# Fitting a minibinder to a bacterial ArsR/SmtB regulator

The starting design is a helical binder of 63 residues, set against a bacterial metalloregulator of the ArsR/SmtB transcription factor family.

Target: MASRTAVDDALLQRFQAVAEETRFRIVQLLAEGERCVCELQDELDAAQSRLSFHLRKLKDAGVVADRRDGRWVYYSLVPESLEAMRGFLGEVKPAERWRDGAGGETCCG

Starting binder: SDDEEKFEKLKKLAMKIVDALMNGEPISEETAKELPKLVDKLFSGNITSSELDEFLDFFDEED

Backbone model:
Amino acid sequence: MASRTAVDDALLQRFQAVAEETRFRIVQLLAEGERCVCELQDELDAAQSRLSFHLRKLKDAGVVADRRDGRWVYYSLVPESLEAMRGFLGEVKPAERWRDGAGGETCCG
Amino acid sequence: SDDEEKFEKLKKLAMKIVDALMNGEPISEETAKELPKLVDKLFSGNITSSELDEFLDFFDEED
């Protein structure tokens, strides 16, 4: 892998989305199973007043998905997103290999 | 070489962390904060030998 792509940037966004204390806790709770917003509020303590903001950040990064069942909103992890994060880690190469740009001369070889 | 062995160990530790997230296993807040930093360095292709040592020291303790 010689350079970053738009897919790689999306993967970095996923890692960054889970790197915040509250969002990491949300991911841990959802790894146990799908939960509604009220269950997440209970587990995260009332002091987590910006829960919807954090869920939005995770959803925008593709880490979680929501579904509506009447008046209730449920959240779950998106397994494809987590598997893509793991797959990237398995594909990453040592620096010399991923920076192997033919000495940086010309690319018309 | 020594850096390649360290790199492979670090990849395996990072993959374990992602697997733990997928399986609902506990991960420390410190680990969660460090993983994106590692990934950013891997994406940039600028990770140095000293950075490999620092990440390995951190993640090996958390394992």

The binder's first helix lies along the target's Arg86 to Trp98 stretch, while its second covers the target's Leu12, Phe15 and Ala19. The binder's Asp19 and Asp40 form salt bridges with the target's Arg86 and Arg4, respectively.

All structures here are predicted, and each effect comes from comparing those models, with nothing measured. Every mutant carries replacements in the binder and is judged against the parent, the best design so far, which stays in place unless beaten.

## The first two helices and their connecting loop

For predicted binding, is phenylalanine 7 to histidine with aspartate 19 to glutamine an upgrade or a downgrade? A downgrade, and the mutant cannot be placed reliably. In the parent, Phe7 rests on the target's Val92, Lys93, Pro94 and Trp98, and Asp19 pairs with its Arg86. A more polar ring, the missing charge, or both could be responsible.

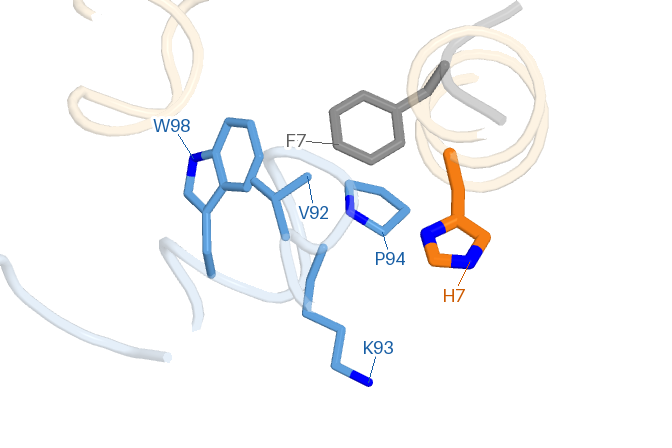
Phenylalanine 7 to histidine, overlaid on the parent's pose near the target's Val92, Pro94 and Trp98, with the old side chain gray, the new orange and target residues blue. Here and below, any dashes link polar atoms that lie close in one sampled model; a bond that most other predictions lack is treated as absent in the text.

Any predicted binding penalty from alanine 32 to valine? None; it's a bonus, and this mutant becomes the parent. Alanine on the second helix only grazes the target's Ala19 and Phe24, whereas valine sits against both, probably filling spare nonpolar space.

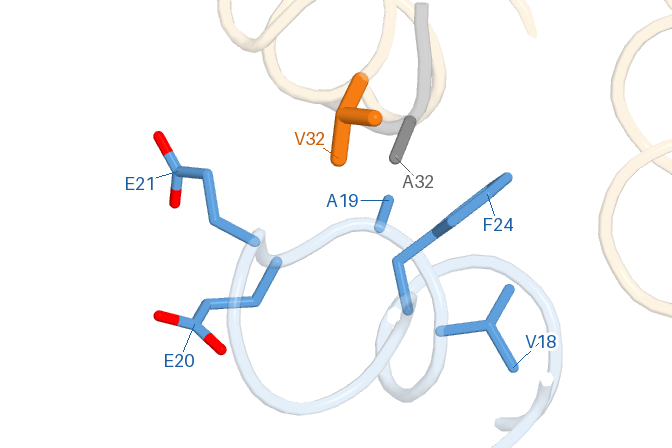
Alanine 32 to valine beside the target's Ala19 and Phe24.

Weaker or stronger in the model: the binder with aspartate 3 to leucine? Weaker. Near the start of the first helix, either side chain leans on the target's Trp98, so the contacts leave the decline unexplained.

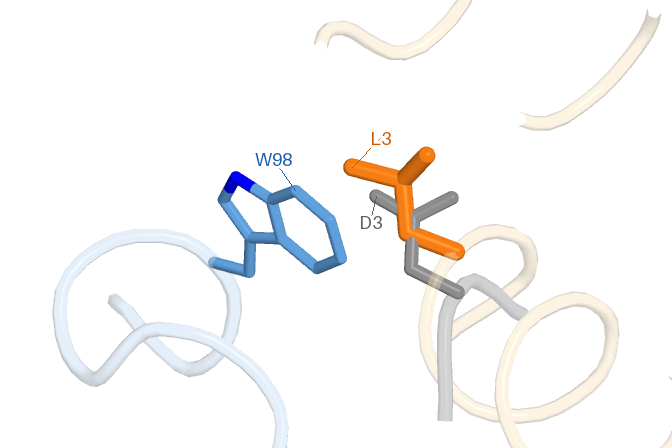
Aspartate 3 to leucine beside the target's Trp98.

Does glutamate 25 to proline upgrade or downgrade predicted binding? It is a large downgrade, leaving no dependable pose. The parent's Glu25 only brushes the target's Gln28. Proline restricts the backbone and lacks an amide hydrogen, so it may distort the loop between the binder's first two helices.

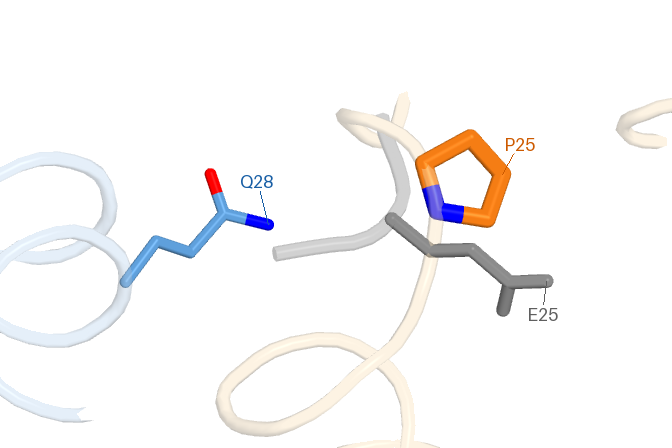
Glutamate 25 to proline near the target's Gln28.

Is a binding penalty expected from aspartate 3 to tyrosine with glutamate 4 to asparagine? No, a bonus, and both are kept. Tyr3 extends the contact with the target's Trp98 to Pro94, a good partner for an aromatic ring. Asn4, like the glutamate, touches only lightly. The binder's Gly45 also gains a backbone hydrogen bond to the target's Ala95. Neither replacement can be credited alone.

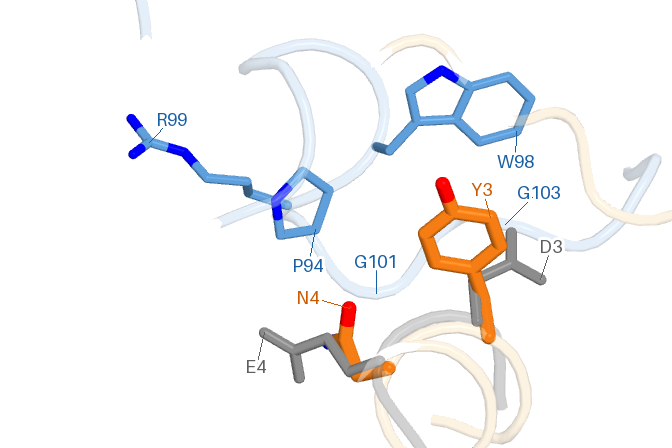
Aspartate 3 to tyrosine and glutamate 4 to asparagine near the target's Pro94, Trp98 and Arg99.

## Around the target's Phe15 and Trp98

Is the binder with valine 39 to tyrosine and phenylalanine 43 to methionine predicted to be weaker or stronger? Neither, so the parent stays. On the second helix, Tyr39 adds the target's Leu89 to its Phe15 contact. Met43 keeps the target's Leu11, Leu12, Phe15 and Phe88 and adds Asp8. Wider contact brings no net gain.

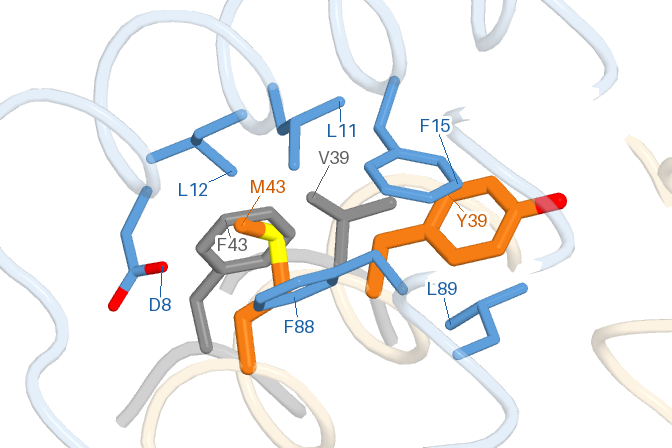
Valine 39 to tyrosine and phenylalanine 43 to methionine among the target's Leu12, Phe15, Phe88 and Leu89.

Upgrade or downgrade for predicted binding: tyrosine 3 to phenylalanine with isoleucine 47 to methionine? A downgrade. Phe3 keeps the target's Pro94 and Trp98, and Met47, in a loop, meets Trp98 more fully than isoleucine does. However, the binder's Ile17 and Leu35 leave the target's Phe24. That shift or the missing hydroxyl might account for the loss.

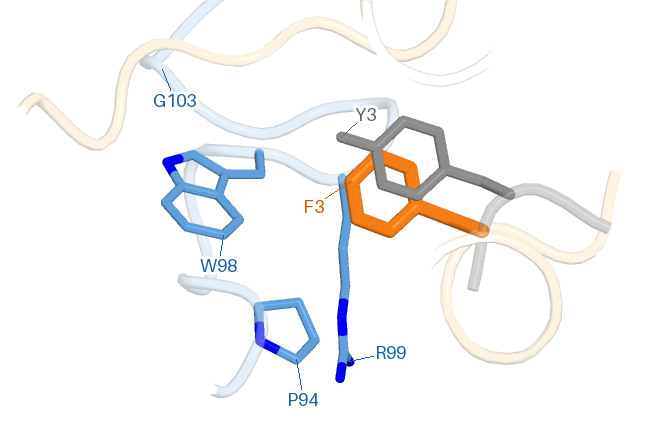
Tyrosine 3 to phenylalanine beside the target's Pro94 and Trp98.

Does proline 36 to valine carry a predicted binding penalty? Yes, a heavy one. Valine retains the target's Ala19 and adds Phe15, yet the binder's Leu35 loses the target's Ala19 and Phe24. Proline may shape the second helix to suit this surface, although the contacts hardly explain so large a drop.

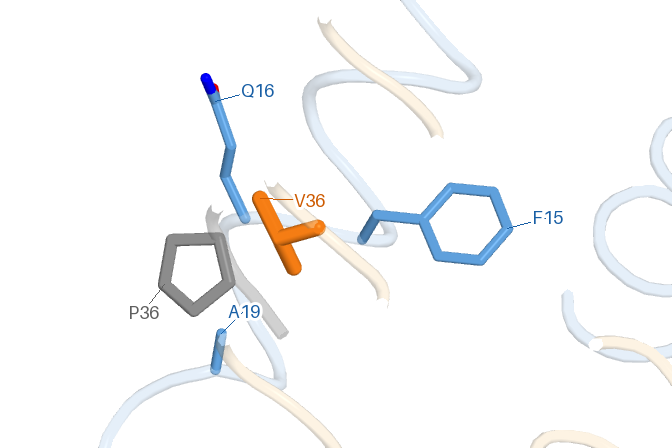
Proline 36 to valine against the target's Phe15, Gln16 and Ala19.

Weaker or stronger, as computed: asparagine 4 to phenylalanine with serine 49 to glycine? Weaker. Asn4 skims the target's Pro94, Trp98 and Arg99, while Phe4 skims only Pro94. Gly49 gives up serine's faint touch on Trp98. The ring may be left exposed, or glycine may loosen the binder's third helix.

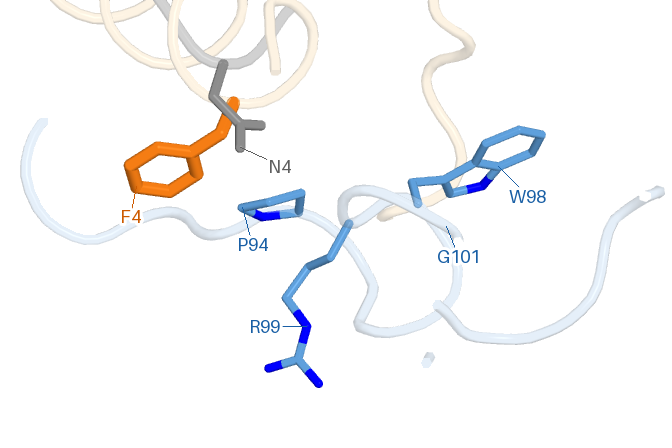
Asparagine 4 to phenylalanine near the target's Pro94, Trp98 and Arg99.

For modelled binding, is valine 18 to serine with glutamate 25 to alanine an upgrade or a downgrade? A steep downgrade, with no trustworthy pose. The parent's Val18 rests against the target's Arg86, and Glu25 makes a backbone hydrogen bond with its Gln28. Serine removes nonpolar bulk from the first helix, but alanine could also unsettle the loop.

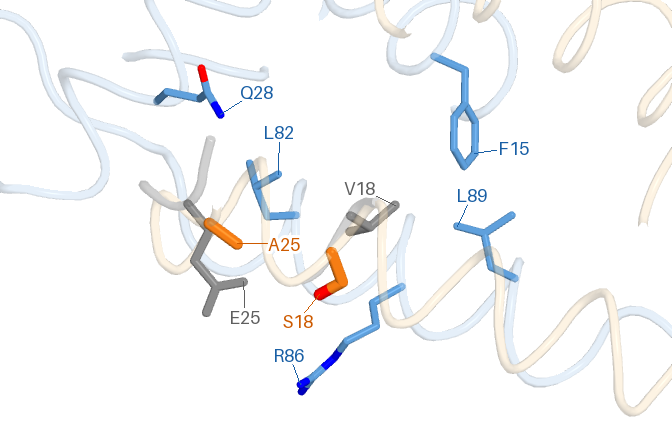
Valine 18 to serine and glutamate 25 to alanine, with the target's Phe15, Gln28 and Arg86.

## The edges near the target's Asp8, Glu21 and Glu83

Any expected binding penalty from phenylalanine 43 to lysine? None, and no bonus either, so phenylalanine stays. Lysine loses the target's Leu11 and Phe15, keeps Leu12 and Phe88, reaches Asp8 and forms a salt bridge with Asp9. The charge pairing plausibly offsets the lost nonpolar contact.

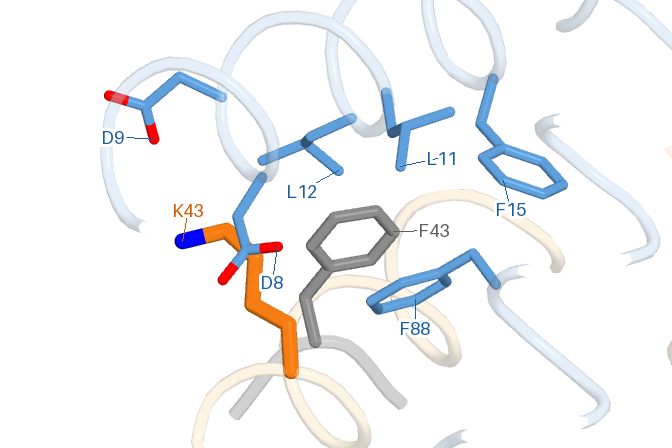
Phenylalanine 43 to lysine near the target's Asp8, Asp9, Leu12 and Phe88.

Weaker or stronger in prediction: the binder with glutamate 29 to leucine? Stronger, making this the new parent. Glutamate puts a negative charge beside the target's Glu21. Leucine keeps that contact without the like charge and also reaches the target's Phe24, both likely benefits. The binder's Val32 and Lys33 settle onto the target's Ala19.

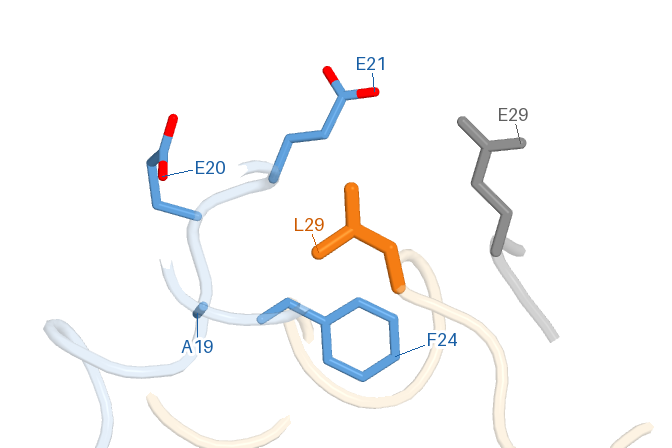
Glutamate 29 to leucine beside the target's Glu21 and Phe24.

Is methionine 22 to lysine with isoleucine 47 to methionine a predicted upgrade or downgrade for binding? An upgrade, and both carry forward. Lys22, late in the first helix, preserves the contact with the target's Leu82 and adds a salt bridge to Glu83. Met47 makes a backbone hydrogen bond with the target's Trp98, which isoleucine only grazes. Their separate contributions are unknown.

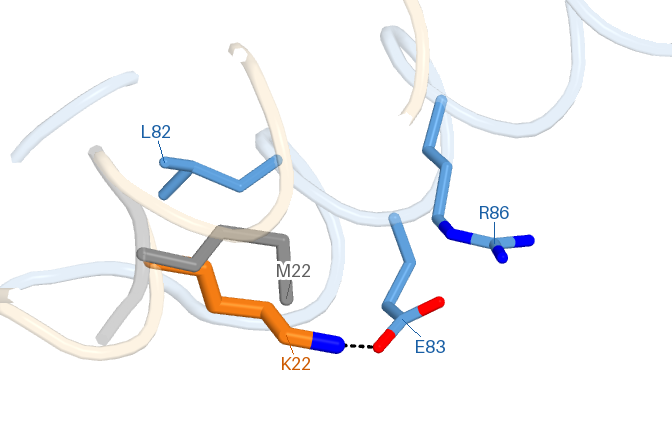
Methionine 22 to lysine beside the target's Leu82 and Glu83.

Any modelled binding penalty from phenylalanine 43 to leucine? None; it's a bonus, and leucine joins the parent. It keeps the target's Arg4, Asp8 and Phe88 while letting go of Leu12. A smaller nonpolar side chain may sit more comfortably, though no new contact explains the gain.

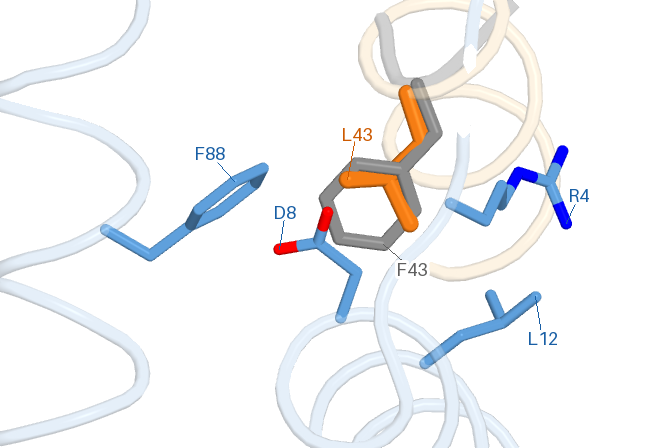
Phenylalanine 43 to leucine among the target's Arg4, Asp8, Leu12 and Phe88.

Should binding be weaker or stronger, by prediction, with lysine 22 to leucine and glycine 45 to methionine? Neither, and the parent stands. Leu22 trades the salt bridge to the target's Glu83 for contact with Pro79, still touching Leu82. Met45 lies against the target's Ala95, which glycine scarcely reaches. Either the bridge matters little or the new contacts compensate.

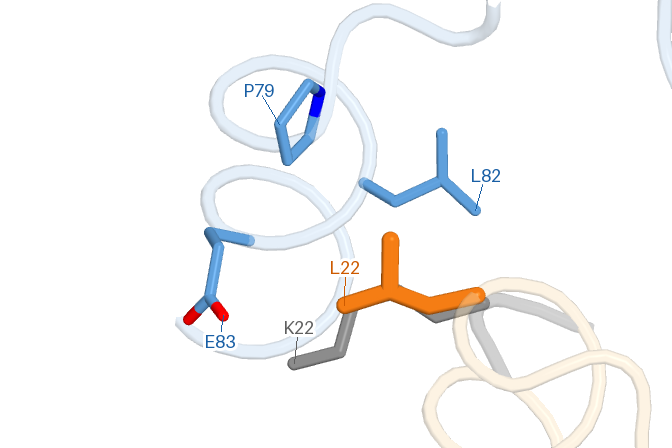
Lysine 22 to leucine near the target's Pro79, Leu82 and Glu83.

For expected binding, is leucine 43 to glutamate an upgrade or a downgrade? A downgrade. Glutamate loses the target's Arg4 and Phe88 and brings negative charge close to Asp8. Since lysine is tolerated here, the sign of the charge seems to matter.

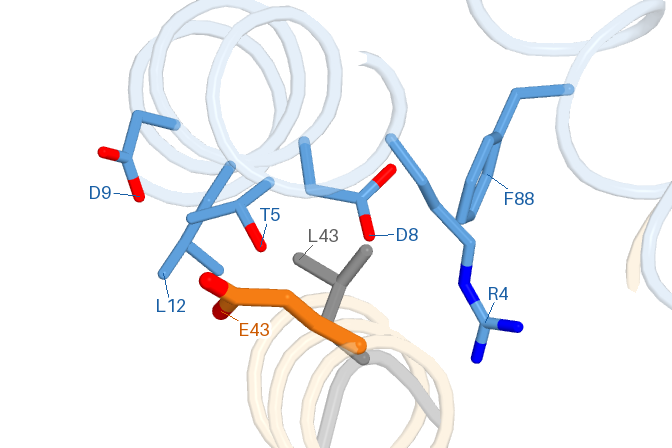
Leucine 43 to glutamate near the target's Arg4, Asp8 and Phe88.

Is there a predicted binding penalty from leucine 29 to alanine? Yes, a penalty. Alanine still touches the target's Glu21 and Phe24, but presumably covers less of them, and the binder's Lys33 leaves the target's Ala19. Leucine's bulk apparently contributes, beyond its lack of charge.

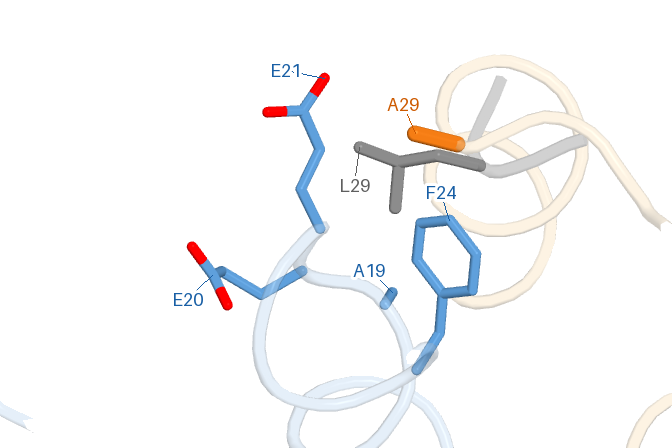
Leucine 29 to alanine beside the target's Glu21 and Phe24.

Weaker or stronger in the model: leucine 29 to phenylalanine with valine 39 to proline? Much weaker. Phe29 spreads from the target's Glu21 and Phe24 onto Ala19 and Glu20, while the binder's Val32 and Lys33 lose that alanine. Pro39 retains valine's contacts with the target's Leu12, Phe15 and Phe88. Crowding by the ring or a proline kink in the helix could be the cause.

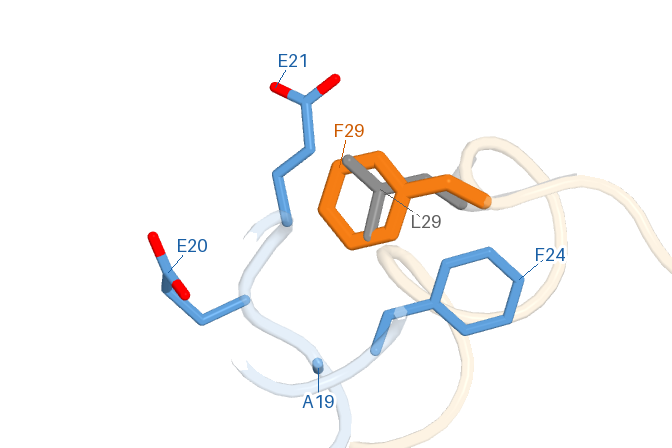
Leucine 29 to phenylalanine near the target's Ala19, Glu20, Glu21 and Phe24.

## What this target wants

The best design carries Tyr3, Asn4, Lys22, Leu29, Val32, Leu43 and Met47. Its interface is modelled with confidence, and its predicted binding is far better than the starting design's.

Final binder: SDYNEKFEKLKKLAMKIVDALKNGEPISLETVKELPKLVDKLLSGNMTSSELDEFLDFFDEED

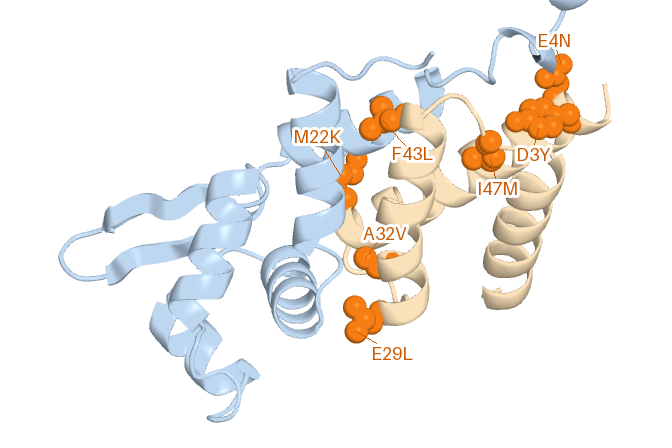
The final complex, with the target pale blue, the binder pale orange and side chains that differ from the start as orange spheres.

The predictions favor moderate nonpolar side chains on the binder's second helix: Leu29 and Val32 against the target's Phe24, and Leu43 against its Phe88. Each has support from a single replacement, as does keeping Pro36 over the target's Ala19.

On the first helix they favor Tyr3 and Asn4 by the target's Trp98, Phe7 on its Pro94, Val18 and Asp19 at its Arg86, and Lys22 by its Glu83. This evidence comes from paired replacements and is less specific, and Lys22 may be exchangeable. The binder's Lys11 hydrogen bonds to the target's backbone and its Asp40 bridge to the target's Arg4 persist, but go untested.

The models argue against negative charge at binder positions 29 and 43, alanine at 29, leucine at 3, valine at 36 and proline at 25. They also caution against proline at 39 combined with phenylalanine at 29, and against assuming that a side chain fits better just because it touches more of the target.